Student: What surface does this minibinder cover on its target, the DUF5348 domain-containing protein from Eubacteriales?

The target sequence is: MVKKKGVLCYDRESGRYDIYFGNGSYYGGLHCGDCFDVEMDGDWVPVRIEMNDDWYLVGVPKVRLDGLTVRADWYE

The 89-residue starting binder is: SLPLYRILKAMDAKDLTMAQFKFVVRMEAAMGNADEALAISVRFVNAKDLSNKEFEQVLELSGEVADEFDEENVNLKFEILQDKYARRQ

Folding the sequences together gives this model.
Amino acid sequence: MVKKKGVLCYDRESGRYDIYFGNGSYYGGLHCGDCFDVEMDGDWVPVRIEMNDDWYLVGVPKVRLDGLTVRADWYE
Amino acid sequence: SLPLYRILKAMDAKDLTMAQFKFVVRMEAAMGNADEALAISVRFVNAKDLSNKEFEQVLELSGEVADEFDEENVNLKFEILQDKYARRQ
Repeated sequence: MVKKKGVLCYDRESGRYDIYFGNGSYYGGLHCGDCFDVEMDGDWVPVRIEMNDDWYLVGVPKVRLDGLTVRADWYE
Repeated sequence: SLPLYRILKAMDAKDLTMAQFKFVVRMEAAMGNADEALAISVRFVNAKDLSNKEFEQVLELSGEVADEFDEENVNLKFEILQDKYARRQ
């Protein structure tokens, strides 16, 4: 298991955020309580994604989620 | 202008027109902020009900930025735009 860099993005079809890792590879849809790191000012900050009226990240100040650089545990 | 850029940058993506979106992206790219330019593009396509023609305009501009700066994070964001476009077909 390794941490793989990707892009946090909203998927309208599923109604969930997902992570795109490149080469057509996706995390597969994030669920409440899922944890990963967000790149903030050159540092990796651990966060947990939750949903209450809207999706948000616990661990960082309020931020726009779409387009954030992230890394998550990923199985090859 | 910079004052206009600041106003538009603070707006929710759903409230931007295509022209306003393009202005903000070009300003970010001009300041060397290619990663932010691509992040704005992802937010815009997710927030708006774009026609295929409008989505292609986003791809064209974002592709120009990605070609110019050729950075890993920038290229990943461009790939997600391409994938979202492909899924629409």

Tutor: It covers a set of strands and their neighbouring loops. Binder helix 5 lies across the target's K5, V7, C9 and Y20, helix 3 meets its D66 and G67, and the end of helix 1 reaches its R64. The structures and the binding verdicts drawn from them are all computed, not measured. Each candidate is compared with the template, the best design so far.

Student: Does binding go down after the binder swaps V42Y and E79M?

Tutor: Yes, predicted binding drops sharply. V42 on helix 3 only grazes target D66 and G67, while E79 on helix 5 hydrogen-bonds to target Y20 and the backbone of N23. The candidate cannot be placed reliably, so its new contacts are unknown. Tyrosine may crowd the site, and methionine lacks the carboxylate, but neither swap can be blamed alone.

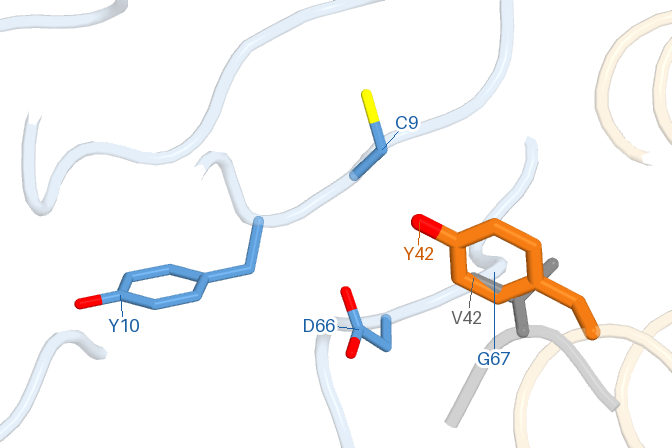
V42Y is shown with the old side chain in gray, the new one in orange, and target C9, Y10, D66 and G67 in blue. In every panel, a dashed line is a polar contact in that particular model; a bond that most other predictions lack is treated as absent in the text.

Student: Would A39R make the binder better?

Tutor: Probably not; the prediction is worse. A39 on helix 3 rests against target G67. Arginine touches target G67 and L68 and hydrogen-bonds to the backbone of R64 and D66, while binder N46 trades its bond to target R12 for one to Y10. The long side chain may nudge a closely seated helix out of position.

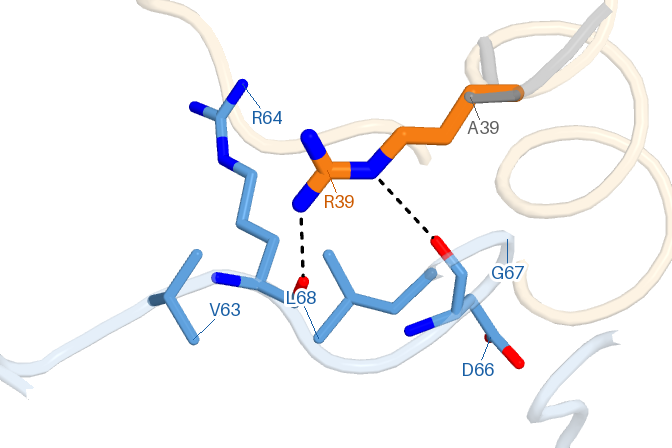
A39R is shown beside target R64, D66, G67 and L68.

Student: Is binding gained or reduced with D83A?

Tutor: Reduced, in the model. D83 on helix 5 leans on target Y26 and hydrogen-bonds to it. Alanine hardly reaches that ring, and binder E79 also loses its bond to the target's N23 backbone. A methyl group seems to offer too little here.

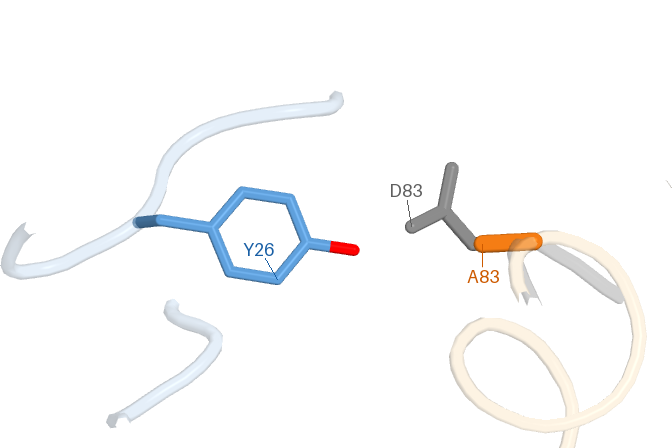
D83A is shown next to target Y26.

Student: Is binding lost with M11S and E64K?

Tutor: No, it is predicted to hold, and the template stays. Binder loop residue 11 bonds to target R64 through its backbone, which serine can do just as methionine does. Binder position 64, on helix 4, has no lasting target contact with either charge. Elsewhere, binder N46 loses some contacts, and N73 replaces K77 in bonding to target T69.

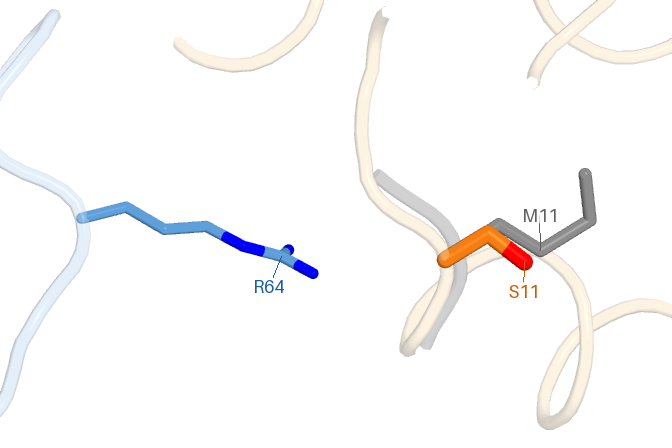
M11S is shown with target R64.

Student: Is the L76I candidate stronger or weaker than the template?

Tutor: Weaker, by prediction. L76 on helix 5 sits against target V7. Isoleucine touches both V7 and Y20, but binder N73 loses its hydrogen bond to target K5. Both side chains are hydrophobic and equal in size, so branching nearer the backbone may be what fits poorly.

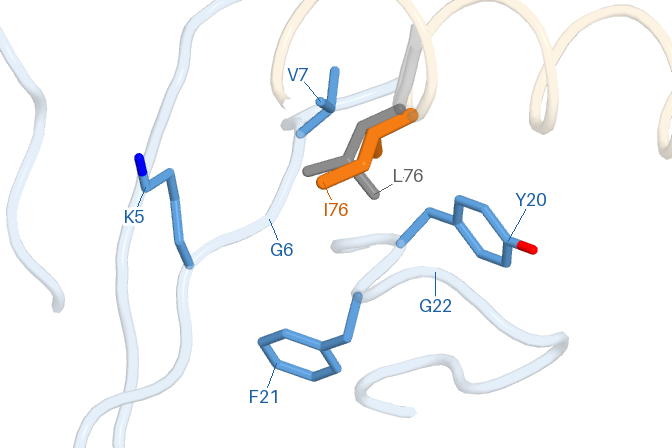
L76I is shown among target K5, G6, V7 and Y20.

Student: Does binding fall after D35Y?

Tutor: Yes, it is computed to fall a long way. D35 on helix 3 just brushes target T69. Tyrosine lies against T69 and hydrogen-bonds to it and to the target's G67 backbone. Meanwhile, binder N73 and E79 lose their bonds to target K5 and N23, respectively. Accommodating the ring may disturb helix 5, so added local contacts can mislead.

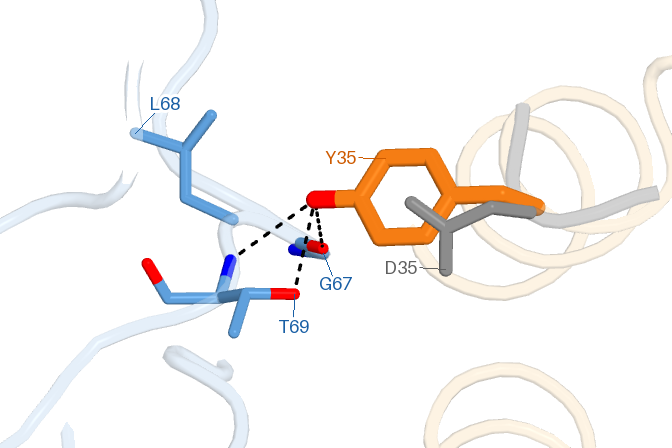
D35Y is shown near target G67, L68 and T69.

Student: Would D83N improve the binder?

Tutor: Probably, yes; predicted binding improves, and this becomes the template. Asparagine keeps the hydrogen bond to target Y26 without aspartate's charge. On helix 3, binder V45 gains a backbone bond to target R12 and N46 engages target Y10, although contacts with target K5, D66 and T69 are lost. A neutral amide may suit this spot, but removing charge cannot be the whole explanation, since alanine does that too.

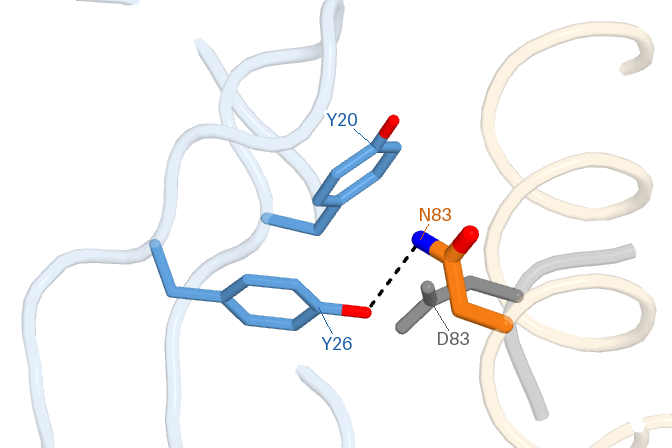
D83N is shown beside target Y20 and Y26.

Student: Is binding gained or reduced with N83L?

Tutor: Reduced, according to the prediction. Leucine exchanges the hydrogen bond to target Y26 for nonpolar contact with Y20, and binder N46 stops resting on target Y10. Leucine's bulky shape may sit awkwardly by these tyrosines.

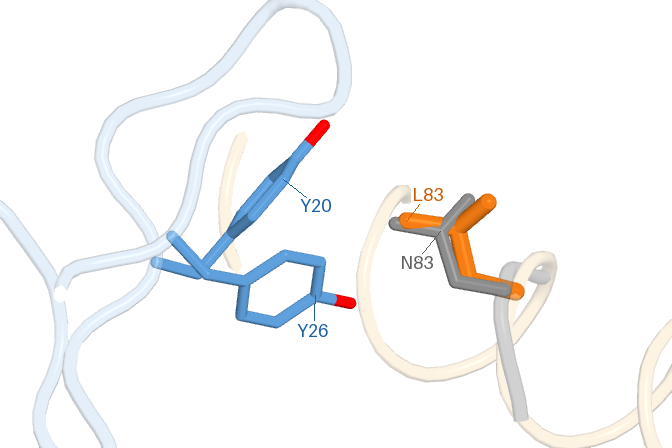
N83L is shown with target Y20 and Y26.

Student: Is binding lost with N83V?

Tutor: No, modelled binding is preserved, though the template keeps N83. Valine has no bond to target Y26 and only skims it and Y20. Binder A39 and V42 settle against target G67, perhaps offsetting lost bonds to target R12. The Y26 bond thus looks dispensable, and its loss alone does not explain leucine's result.

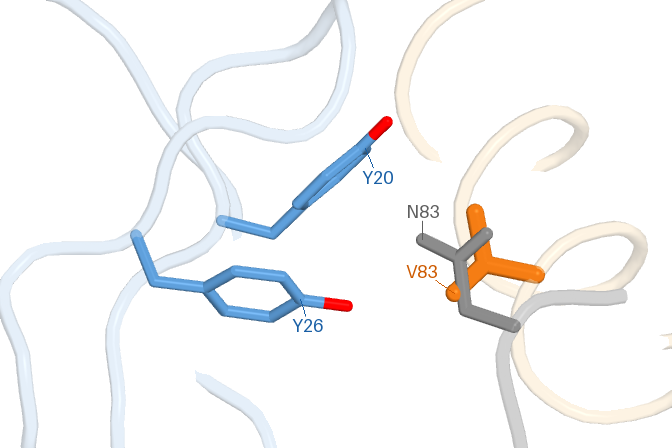
N83V is shown near target Y20 and Y26.

Student: Is the candidate with I7T and E79D stronger or weaker than the template?

Tutor: Stronger, in the prediction, and both swaps carry forward. Position 7 on helix 1 makes no persistent target contact before or after. Like glutamate, D79 touches and hydrogen-bonds to target Y20, and it also bonds to the target's N23 backbone. Binder A39 and V42 close onto target G67. The shorter acid may fit more neatly, but the swaps arrive together, so neither earns sole credit.

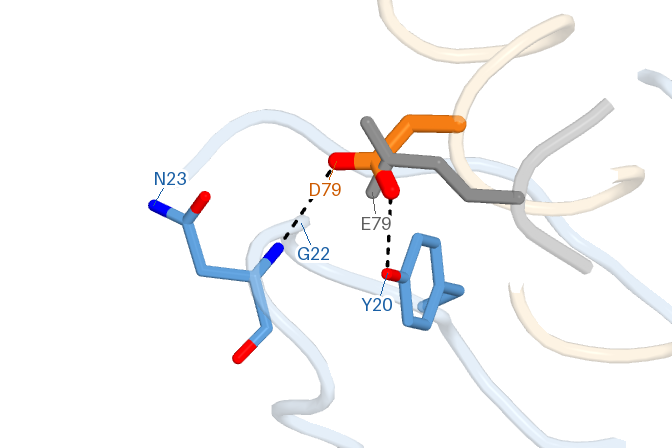
E79D is shown beside target Y20, G22 and N23.

Student: Does binding go down after I80Y?

Tutor: No, it is predicted to go up instead, and Y80 joins the template. I80 on helix 5 contacts target V7, C9 and Y20. Tyrosine gives up V7 and reaches target Y26, taking over that packing from binder N83. Binder D49 also regains a salt bridge with target R12. A broad aromatic ring plausibly suits a patch lined by two tyrosines.

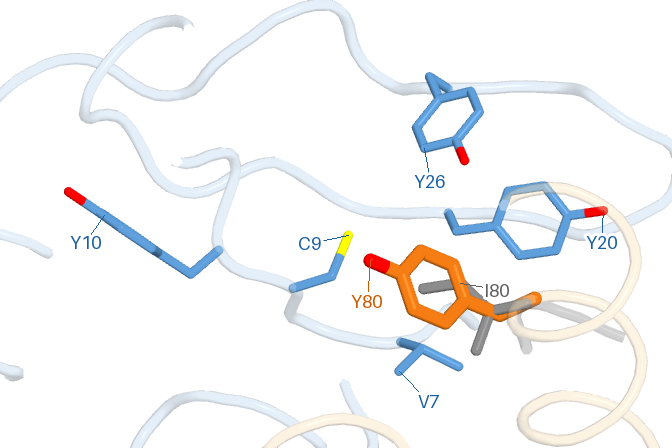
I80Y is shown among target V7, C9, Y20 and Y26.

Student: Would E72D with N83H make the binder better?

Tutor: Probably not; the prediction looks unchanged, so neither is kept. E72 on helix 5 forms a salt bridge with target K5, which the shorter aspartate loses. Histidine retains asparagine's contacts with target Y20 and Y26 and lies against Y26 in place of binder Y80. The swaps could each be neutral, or could cancel out.

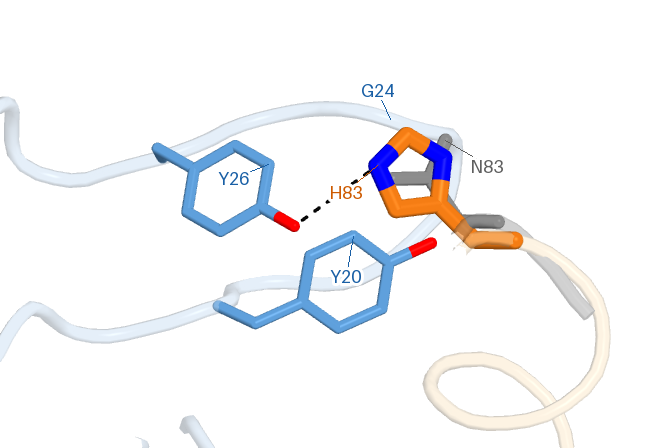
N83H is shown with target Y20, G24 and Y26.

Student: Is binding gained or reduced with A10L?

Tutor: Neither; computed binding is about level, and A10 stays. This helix 1 residue bonds to target R64 through its backbone, and leucine does the same without adding a contact. As at binder position 11, the side chain seems to matter little.

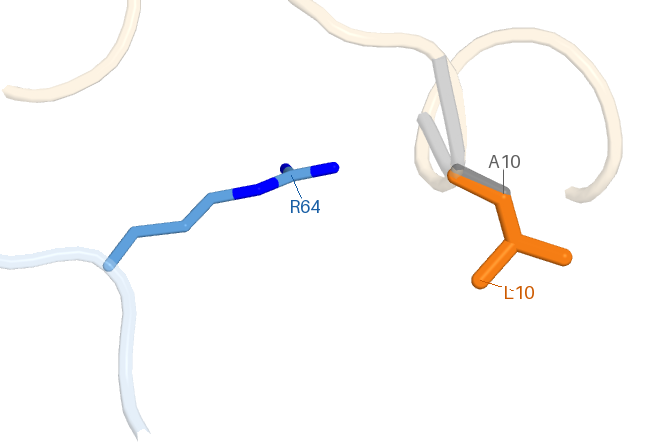
A10L is shown next to target R64.

Student: Is binding lost with E72R and Y80M?

Tutor: Yes, it is expected to decline. Arginine loses the salt bridge to target K5, whose positive charge it shares. Methionine touches target V7, C9 and Y20, much as isoleucine does, but misses Y26. Either loss could matter, and this pair cannot separate them.

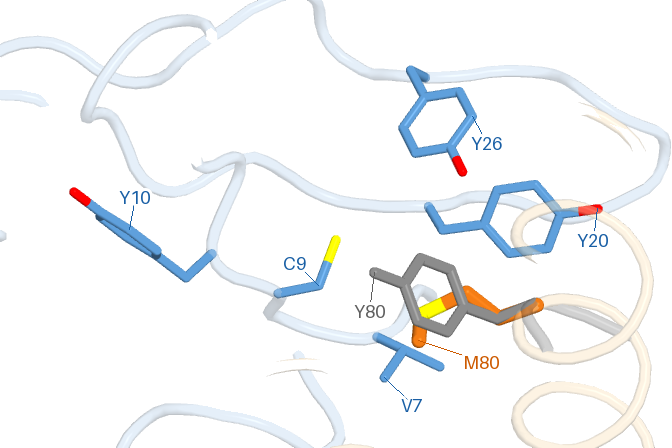
Y80M is shown among target V7, C9, Y20 and Y26.

Student: Is the N83S candidate stronger or weaker than the template?

Tutor: Neither; it is modelled about on par, and N83 remains. Serine stays against target Y20 but drops the hydrogen bond to Y26, while binder N46 gains a backbone bond to target R12. Again, the Y26 bond appears optional.

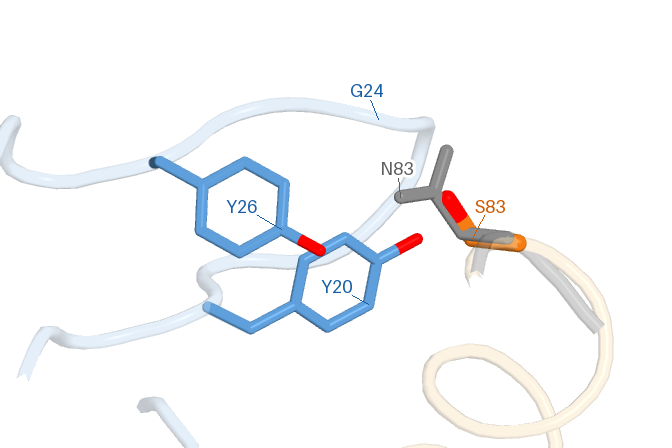
N83S is shown beside target Y20, G24 and Y26.

Student: Does binding drop after K9T and D79Y?

Tutor: Yes, predicted binding drops. On helix 1, threonine preserves lysine's backbone bond to target R64. Tyrosine at 79 loses aspartate's hydrogen bonds to target Y20 and N23 and scarcely meets Y20. That makes D79Y the likelier cause, although it is not tested alone.

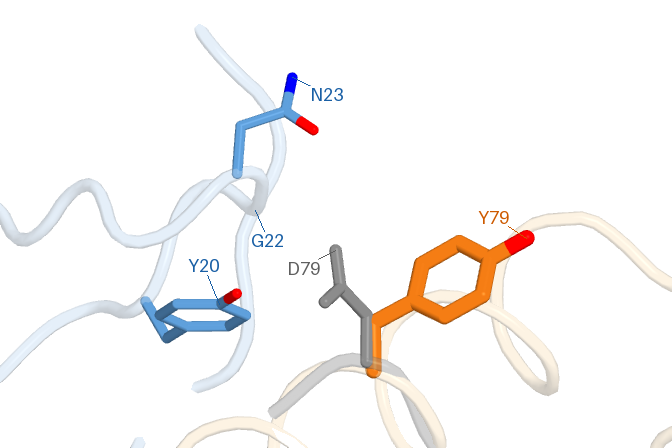
D79Y is shown near target Y20, G22 and N23.

Student: Would Y80V make the binder better?

Tutor: Probably not; the prediction is far worse. Valine touches target V7 and Y20 but loses tyrosine's contacts with C9 and Y26. Binder N83 now leans on target Y26 and K84 bonds to the target's Y10 backbone, without making up the difference. Valine is probably too small to span this patch.

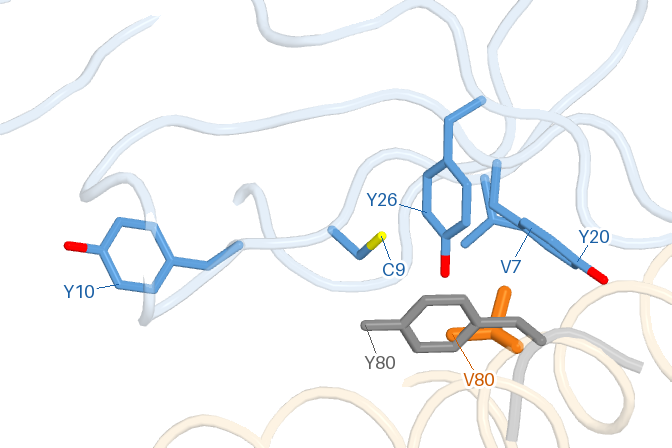
Y80V is shown with target V7, C9, Y20 and Y26.

Student: Which design comes out best overall?

Tutor: The template carrying I7T, E79D, I80Y and D83N. It is predicted to bind far better than the start, with a confidently modelled interface.

Its sequence is: SLPLYRTLKAMDAKDLTMAQFKFVVRMEAAMGNADEALAISVRFVNAKDLSNKEFEQVLELSGEVADEFDEENVNLKFDYLQNKYARRQ

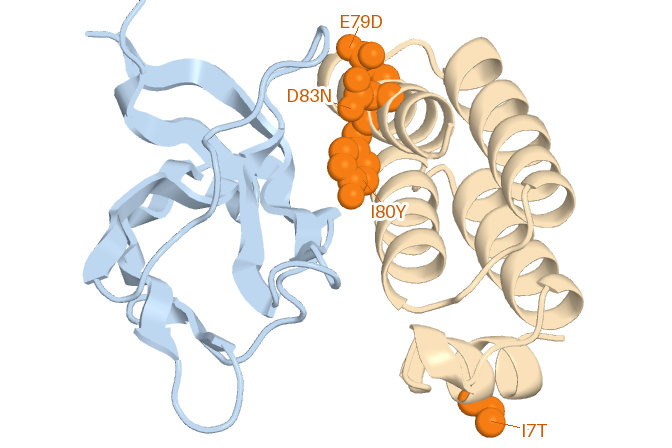
The whole final complex is shown with the target in pale blue, the binder in pale orange, and the side chains that differ from the start as orange spheres.

Student: What does this target want from a binder?

Tutor: The predictions favor an interface carried largely by helix 5. They prefer tyrosine at 80, spanning target C9, Y20 and Y26, and leucine at 76 against target V7. The best design also has a short acid at 79 bonding to target Y20 and N23, and glutamate at 72 pairing with target K5, though those positions are only tested in paired swaps. At 83, asparagine does well, valine and serine do comparably, and alanine, aspartate and leucine fare worse.

Helix 3 adds small side chains at 39 and 42 against target G67, with R43 and N46 meeting target D66, and binder D49 in the following loop pairs with target R12. Binder residues 9 to 11 hold target R64 through their backbone, so their side chains appear freer to vary.

The predictions argue against bulk at binder positions 35 and 39, and possibly 42, against shrinking 80, and probably against removing the acid at 79. A swap that adds contacts can still lower predicted binding, so check what it costs across the rest of the interface.